Interviewer: The target is a DUF721 domain-containing protein from Selenomonadaceae: MMEKEWLLNNPHLTAEKMSPIEERIPAARAEVHEGLSRAKGILGEEGYKKYLAPLQNLAKSGTTLLVTVRTARERTMLVKECLPALKEAFGANVVKVVAV

The binder starts as: GLMRRLRRFIRRILGRANPRERRILRLAIPQFEREARRLKRAFLEDPALRGLTSEQIEDVVMDIMENAVLYLWQMAKEGRVRPRPGA

Co-folded model of the target and the binder:
């Protein structure tokens, strides 16, 4: 599920454009917000906007960070450009990126 | 299982929402349910997730779905989502 695609495909609702990932994660998930902030510091504003802001979603299970993107191309680019930053930012031993 | 967990979570949110917010959330329930099933299937089939148990996959899907439900609820509070005319 993509928040953007999900909302656009609901025949009973109208919605404004999807927000960047940090605006779509509930405030109660403080560790996710802190990780995103650290990742922004590592990647810089341009890198964050290009690679992380458009993420479908992310969740942490133990020391594994799961990241979802829409396309295989996005998965490839994220793995190529962002994996060390994501590991460091989230304290993750493993980052798994899934195109859904 | 996953669907019982999702329905329980949605019911909790519906109990906290005002009538306008509940209307919006209820219109989305079929979509939430379909997406949860789709995500679980996709994750079970993804080679990158081969090391995860079924329980771990369900936990991740629930985290994602909770984010989605809470985001829709927040958009409803902010007037950023509305029922389509005639819905």
């Amino acid at each position: 599920m993509m928040e953007k695609e999900w909302l656009l495909n609901n025949p009973h609702l109208t919605a404004e454009k999807m927000s960047p990932i940090e605006e779509r994660i509930p405030a109660a998930r403080a560790e996710v917000h802190e990780g995103l902030s650290r990742a922004k510091g590592i990647l810089g504003e341009e890198g964050y906007k290009k690679y992380l802001a458009p993420l479908q979603n992310l969740a942490k299970s133990g020391t594994t960070l799961l990241v979802t993107v829409r396309t295989a191309r996005e998965r490839t680019m994220l793995v190529k450009e962002c994996l060390p930053a994501l590991k460091e930012a989230f304290g993750a031993n493993v980052v798994k990126v899934v195109a859904v | 299982g996953l669907m019982r967990r999702l329905r329980r979570f949605i019911r909790r949110i519906l109990g906290r929402a005002n009538p306008r917010e509940r209307r919006i959330l209820r219109l989305a329930i079929p979509q939430f349910e379909r997406e949860a099933r789709r995500l679980k299937r996709a994750f079970l089939e993804d080679p990158a997730l081969r090391g995860l148990t079924s329980e771990q996959i369900e936990d991740v899907v629930m985290d994602i779905m909770e984010n989605a439900v809470l985001y829709l609820w927040q958009m409803a509070k902010e007037g950023r989502v509305r029922p389509r005319p005639g819905a």

Designer: All the structures and binding outcomes here are computational estimates, and none has been measured.

Interviewer: My colleague thinks glutamine in place of the binder's Tyr71 weakens binding. Is that true?

Designer: Yes, predicted binding is far weaker. Tyr71, in helix 3, rests against the target's Met18 and Arg24 and hydrogen-bonds to its Ser19. With glutamine, no reliable bound arrangement emerges, suggesting that a flexible amide cannot replace the broad ring and its hydroxyl.

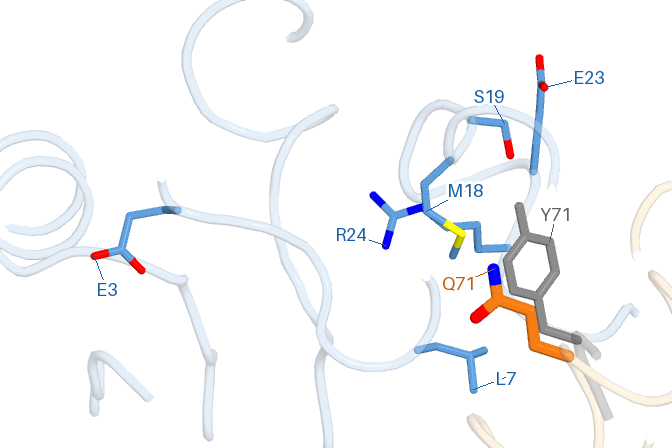
Glutamine (orange) in place of the binder's Tyr71 (gray), with target residues including Met18, Ser19 and Arg24 in blue. In every panel, a dashed line is a polar contact in that particular model; the text goes by what most predictions agree on, which may be fewer bonds.

Interviewer: Will glutamate in place of Leu39 let the binder engage more strongly?

Designer: No, far less strongly, by prediction. Leu39 in helix 2 touches the target's Val100, and the mutant cannot be placed on the target with confidence. Burying a charge against that nonpolar surface is probably costly.

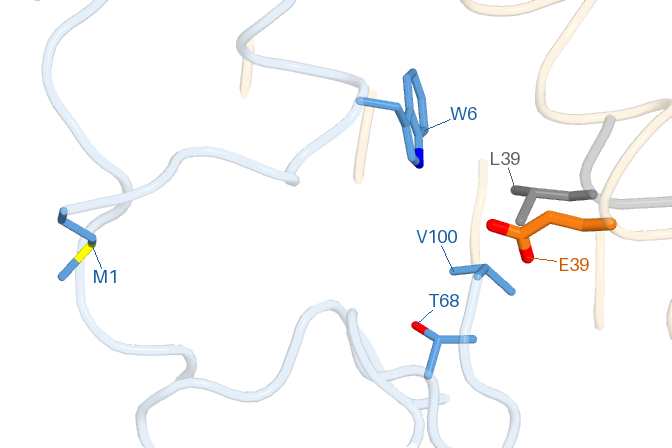
Glutamate in place of Leu39, with the target's Trp6, Thr68 and Val100.

Interviewer: Describe binding with tyrosine in place of Gln56.

Designer: It is predicted to be about the same. Gln56 in helix 3 only grazes the target's Ser61. Tyrosine makes fuller contact, but covering a small polar residue seems to add little.

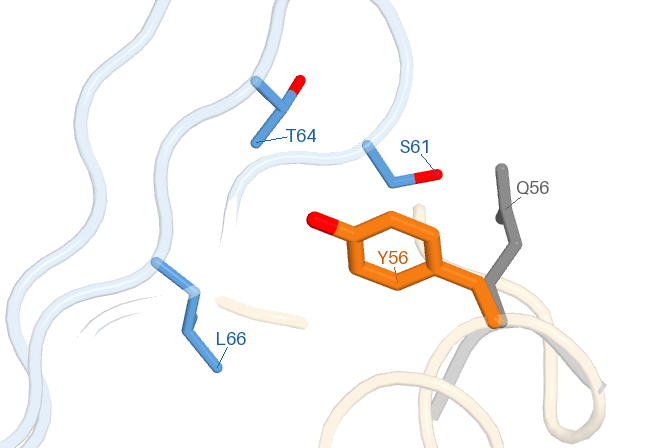
Tyrosine in place of Gln56, with the target's Ser61, Thr64 and Leu66.

Interviewer: Would phenylalanine in place of Ala87 make binding weaker or stronger?

Designer: Probably neither; the predictions are roughly equal. The binder's last residue lies against the target's His12 either way, and the ring finds no additional partner.

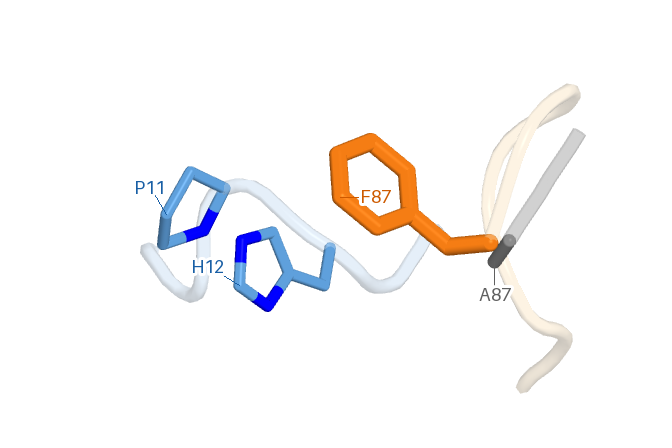
Phenylalanine in place of Ala87, with the target's Pro11 and His12.

Interviewer: My colleague expects poorer binding with leucine in place of Pro83. Do you agree?

Designer: No, predicted binding is stronger. Both residues, on the binder's strand, merely brush the target's His12 and Leu13, and the binder's Leu27 loses contact with that Leu13, so the contacts don't explain the gain. This mutant becomes the parent sequence, the basis for further changes and comparisons.

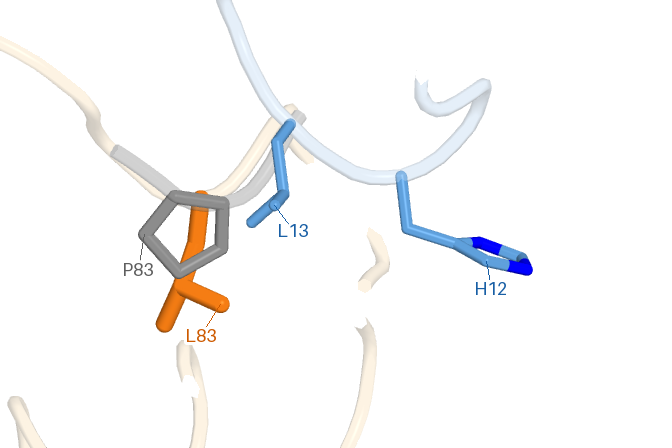
Leucine in place of Pro83, with the target's His12 and Leu13.

Interviewer: Will tyrosine in place of Asn67 strengthen the binder's hold?

Designer: No, the computed hold is weaker. Asn67 in helix 3 hydrogen-bonds to the target's Arg29 and Asn57. Tyrosine touches more of the target, including Ile25, but gives up the bond to Asn57. A compact amide, able to both donate and accept hydrogen bonds, appears to suit this spot better.

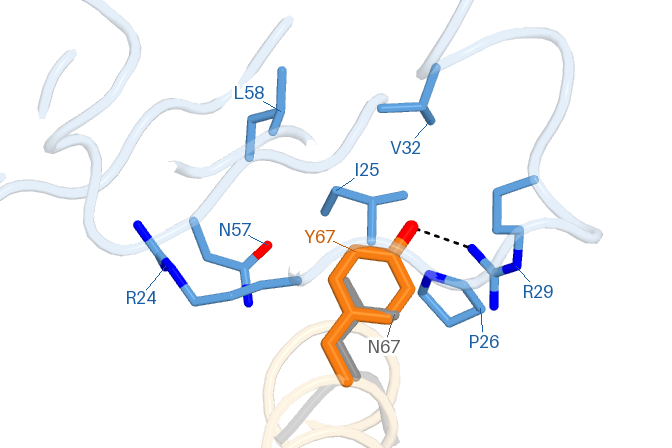
Tyrosine in place of Asn67, with the target's Ile25, Pro26, Arg29 and Asn57.

Interviewer: How does leucine in place of Val60 compare with the parent sequence?

Designer: It binds much the same in the model. From helix 3, leucine keeps valine's contact with the target's Leu66 and reaches its Ala59 too. Elsewhere, the binder's Gln31 loses a hydrogen bond to the target's Asn9 backbone. Valine stays.

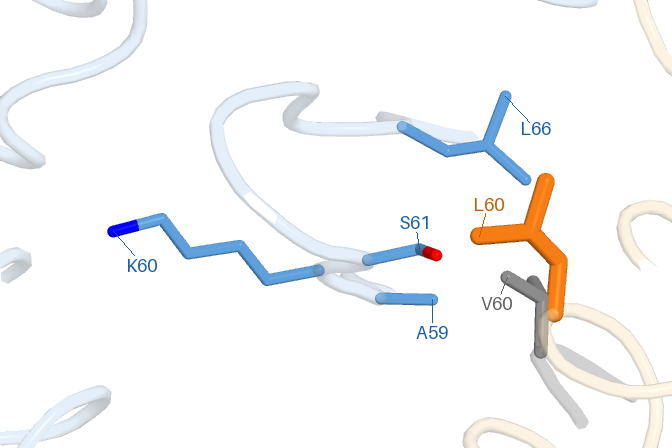
Leucine in place of Val60, with the target's Ala59 and Leu66.

Interviewer: Would glycine in place of Asp46 leave binding weaker or stronger?

Designer: Weaker, the prediction says. Asp46, in a binder loop, leans on the target's Val98. Glycine makes no lasting contact, and the binder's Leu49 comes away from the target's Lys96. Removing the side chain may also loosen the loop.

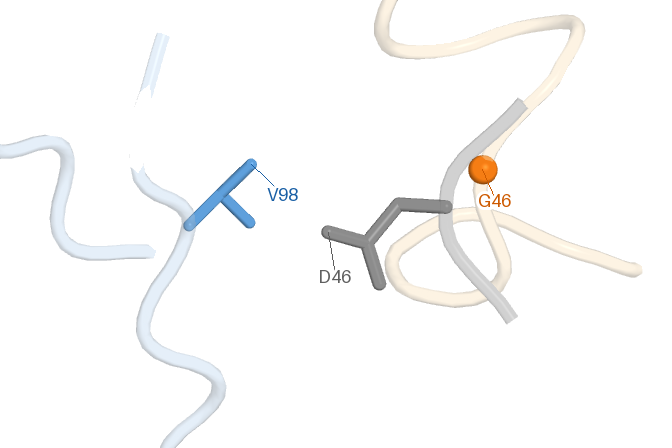
Glycine in place of Asp46, with the target's Val98.

Interviewer: My colleague suspects that arginine in place of Asp63 hurts binding. What is your opinion?

Designer: It is predicted to bind far more strongly, and becomes the parent sequence. Asp63 in helix 3 hydrogen-bonds through its backbone to the target's Arg29. Arginine lies against that Arg29 despite their like charges, reaches the target's Ser61 and hydrogen-bonds to its Lys60 backbone. That reach plausibly outweighs the repulsion. The binder's Leu39 also settles onto the target's Leu66, Thr68 and Val98, as the binder's Phe43 leaves the latter two.

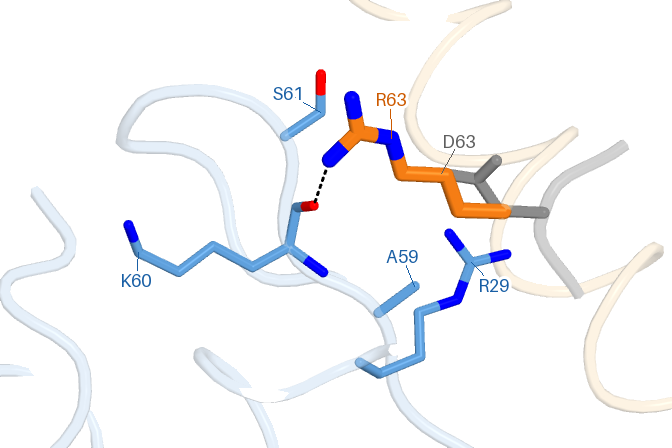
Arginine in place of Asp63, with the target's Arg29, Lys60 and Ser61.

Interviewer: Will methionine in place of Leu39 make the binder engage more strongly?

Designer: No, less strongly in the model. Leucine covers Leu66, Thr68 and Val98 on the target's strands, whereas methionine keeps only Thr68. Considering glutamate too, the site seems to prefer a side chain that is both nonpolar and compactly branched.

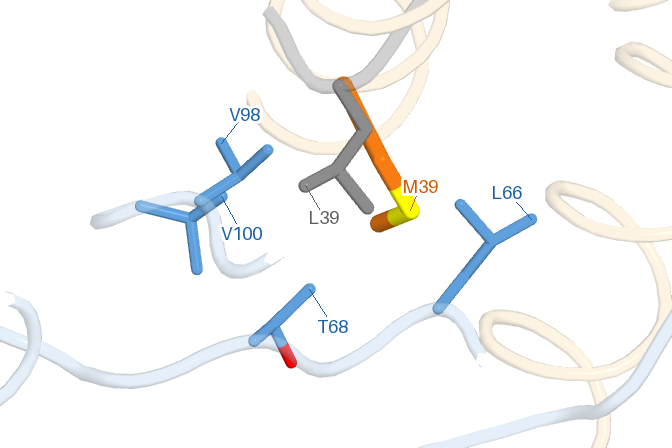
Methionine in place of Leu39, with the target's Leu66, Thr68 and Val98.

Interviewer: Describe what glutamine in place of Tyr71 does in this parent sequence.

Designer: Predicted binding is again far weaker. Here the ring contacts the target's Leu7, Met18 and Arg24, and glutamine yields no trustworthy complex. The dependence on tyrosine's broad surface apparently survives the other changes.

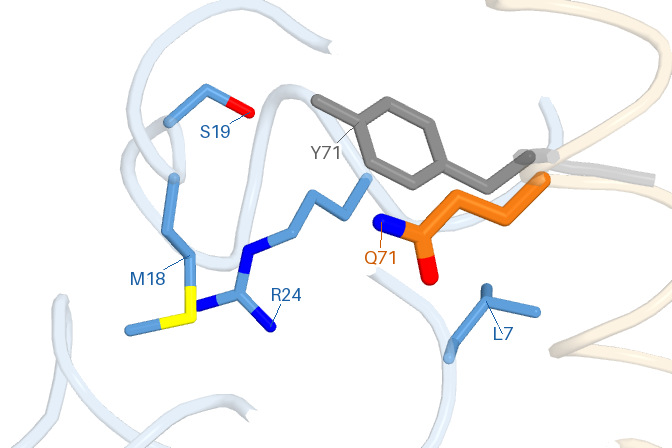
Glutamine in place of Tyr71, with the target's Leu7, Met18, Ser19 and Arg24.

Interviewer: Would the mutant with tryptophan in place of Glu66 bind more weakly or more strongly?

Designer: Far more weakly, as computed. Glu66 in helix 3 forms a salt bridge with the target's Arg29, which tryptophan only rests against. The negative charge may matter especially with the binder's Arg63 so close. The binder's Leu39 also loses its contacts on the target's strands, although its Gln31 and Phe32 gain the target's Trp6.

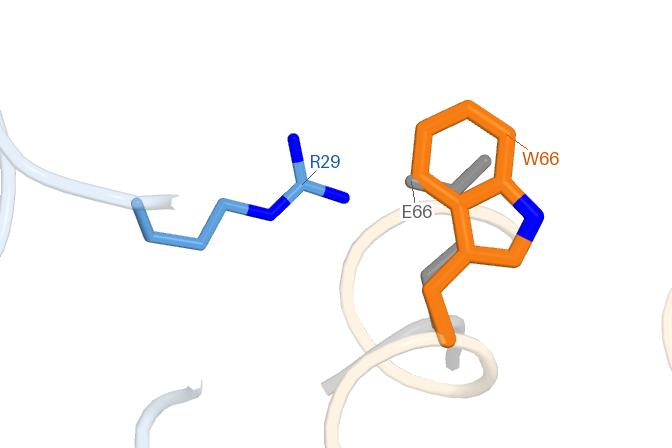
Tryptophan in place of Glu66, with the target's Arg29.

Interviewer: Is my colleague justified in expecting poorer binding with serine in place of Ile64?

Designer: No, predicted binding is stronger, and serine joins the parent sequence. Ile64 in helix 3 presses against the target's Asn57, Leu58, Ala59 and Leu66. Serine gives up that packing, keeps the backbone hydrogen bond to Asn57 and adds one from its hydroxyl. A small polar partner probably suits that asparagine better than a bulky hydrocarbon does.

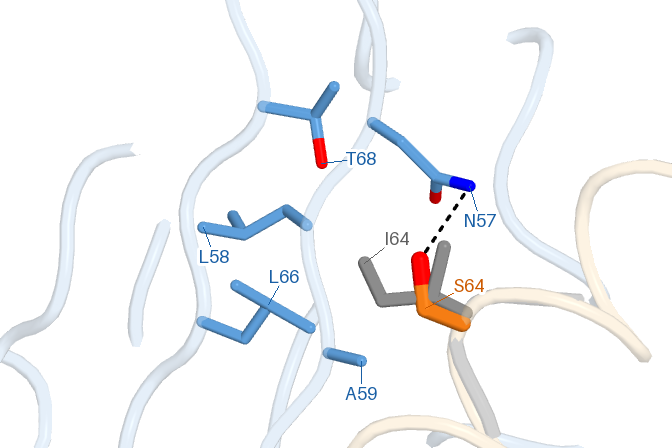
Serine in place of Ile64, with the target's Asn57, Leu58, Ala59 and Leu66.

Interviewer: Will tyrosine in place of Arg63 tighten binding?

Designer: No, it is predicted to weaken it greatly. Tyrosine touches the target's Arg29 and Ala59 but loses its Ser61 and the bond to its Lys60 backbone. The binder's Arg38 and Leu39 lose contacts as well. A rigid ring seemingly cannot follow arginine's path.

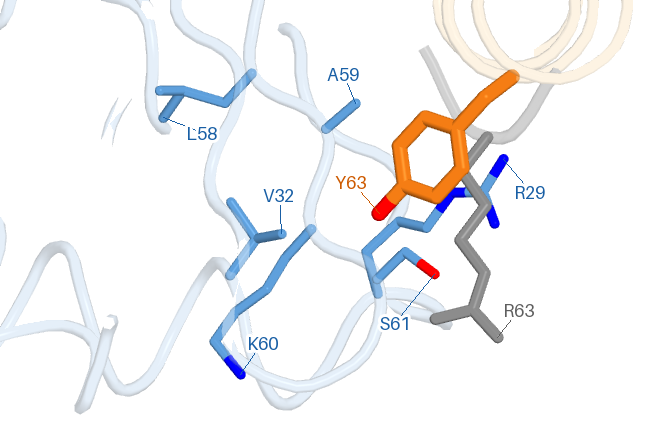
Tyrosine in place of Arg63, with the target's Arg29, Ala59, Lys60 and Ser61.

Interviewer: Describe how the mutant with leucine in place of Arg38 binds.

Designer: About as the parent sequence does, by prediction. Arg38 in helix 2 hydrogen-bonds to the target's Ala99 backbone and lies against its Val100. Leucine only skims that stretch, so those contacts appear dispensable.

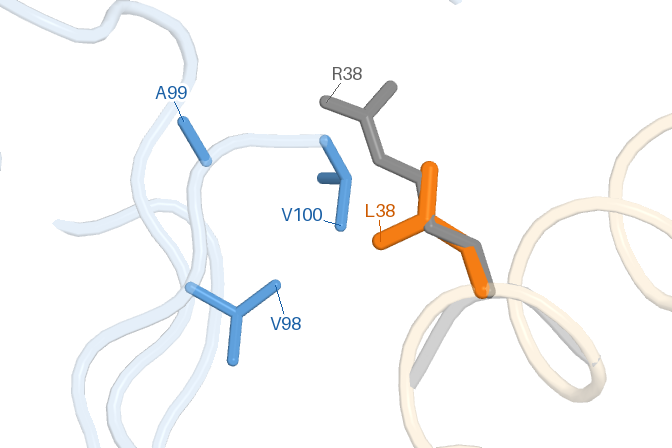
Leucine in place of Arg38, with the target's Val98, Ala99 and Val100.

Interviewer: And isoleucine in place of Arg38: weaker or stronger?

Designer: Probably neither; modelled binding is roughly equal. Isoleucine likewise drops the hydrogen bond and hardly reaches the end of the target chain. The position looks tolerant, and arginine stays.

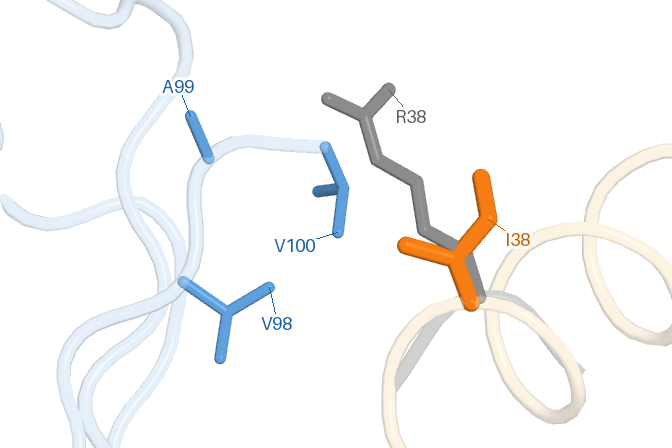
Isoleucine in place of Arg38, with the target's Val98, Ala99 and Val100.

Interviewer: My colleague thinks glutamine in place of Arg63 weakens binding. Is that so?

Designer: Yes, by a large predicted margin. Glutamine still touches the target's Arg29 and bonds to its Lys60 backbone, so that bond alone cannot explain arginine's advantage. Like aspartate and tyrosine, it lacks both the positive charge and the packing against the target's Ser61, and either could matter.

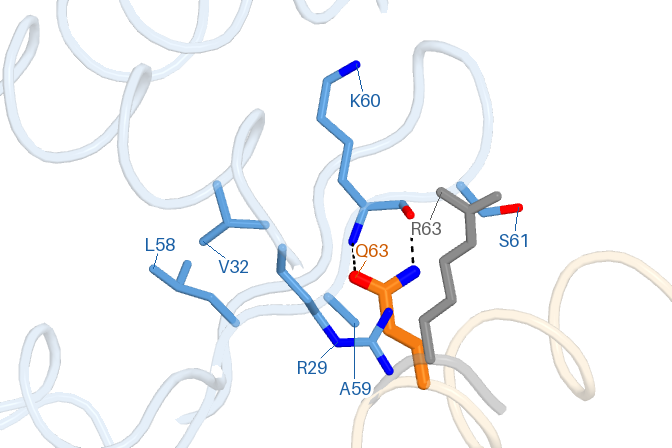
Glutamine in place of Arg63, with the target's Arg29, Ala59, Lys60 and Ser61.

Interviewer: Will phenylalanine in place of Leu72 let the binder engage more strongly?

Designer: No, about as strongly in the model. Leu72 in helix 3 meets the target's Trp6 and Leu7, while phenylalanine meets its Leu7 and Leu13. That looks like an even trade of nonpolar contacts.

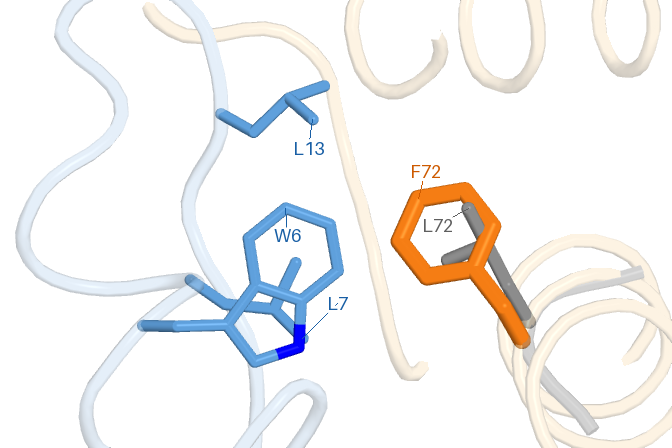
Phenylalanine in place of Leu72, with the target's Trp6, Leu7 and Leu13.

Interviewer: How does glutamate in place of Leu44 compare with the parent sequence?

Designer: Predicted binding is about the same. Neither residue at this helix 2 position keeps contact with the target, which is probably why a charge is tolerated here, unlike at binder position 39.

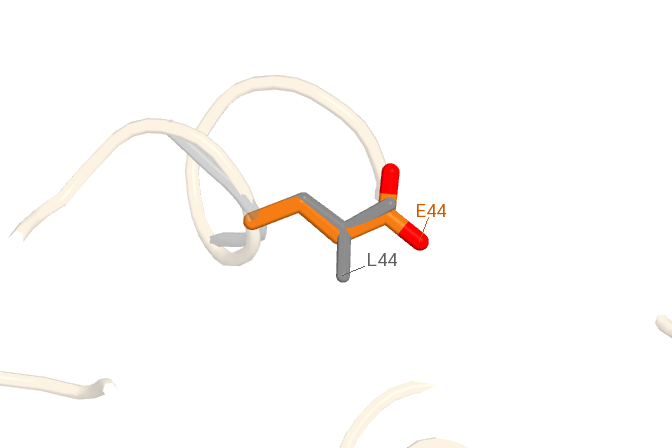
Glutamate in place of Leu44, with no target residue near enough to draw.

Interviewer: Which design is best overall?

Designer: The one with leucine in place of Pro83, arginine in place of Asp63 and serine in place of Ile64. Its interface is modelled confidently, and it is predicted to bind far better than the starting design: GLMRRLRRFIRRILGRANPRERRILRLAIPQFEREARRLKRAFLEDPALRGLTSEQIEDVVMRSMENAVLYLWQMAKEGRVRLRPGA

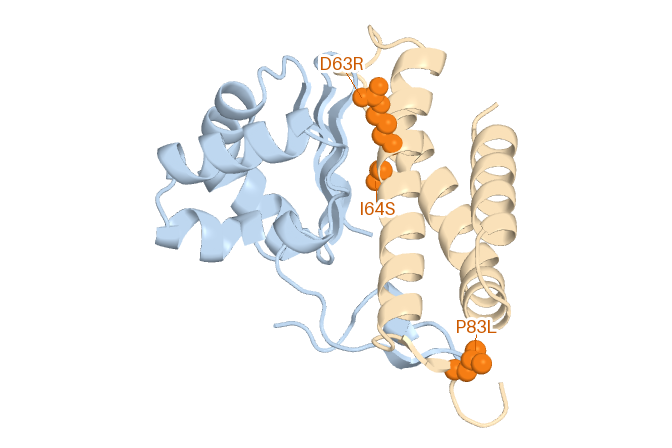
The final complex, with the target pale blue, the binder pale orange and the changed side chains as orange spheres.

Interviewer: So what does this target want from a binder?

Designer: The predictions favor a polar face on binder helix 3, matched to the target's Arg29 and its strand from Asn57 to Ser61. That means a long arginine at 63, a small hydrogen-bonding serine at 64, glutamate at 66 for the salt bridge, and asparagine at 67 to link the target's Arg29 and Asn57.

Around that face, they favor the binder's aromatic Tyr71 against the target's Met18 and Arg24, and its branched Leu39 against the target's Leu66 and Val98. The binder's Asp46, which ends up paired with the target's Lys96, does better than glycine. Leucine does better than proline at binder position 83, for unclear reasons, in a segment whose backbone bonds to the target's His12, Thr14 and Glu16.

They argue against large rings at binder positions 63, 66 and 67, glutamine at 63 or 71, and glutamate or methionine at 39. The changes tried at 38, 44, 56, 60, 72 and 87 make little difference. Overall, the predictions favor well-placed polar groups and preserved nonpolar anchors over added bulk.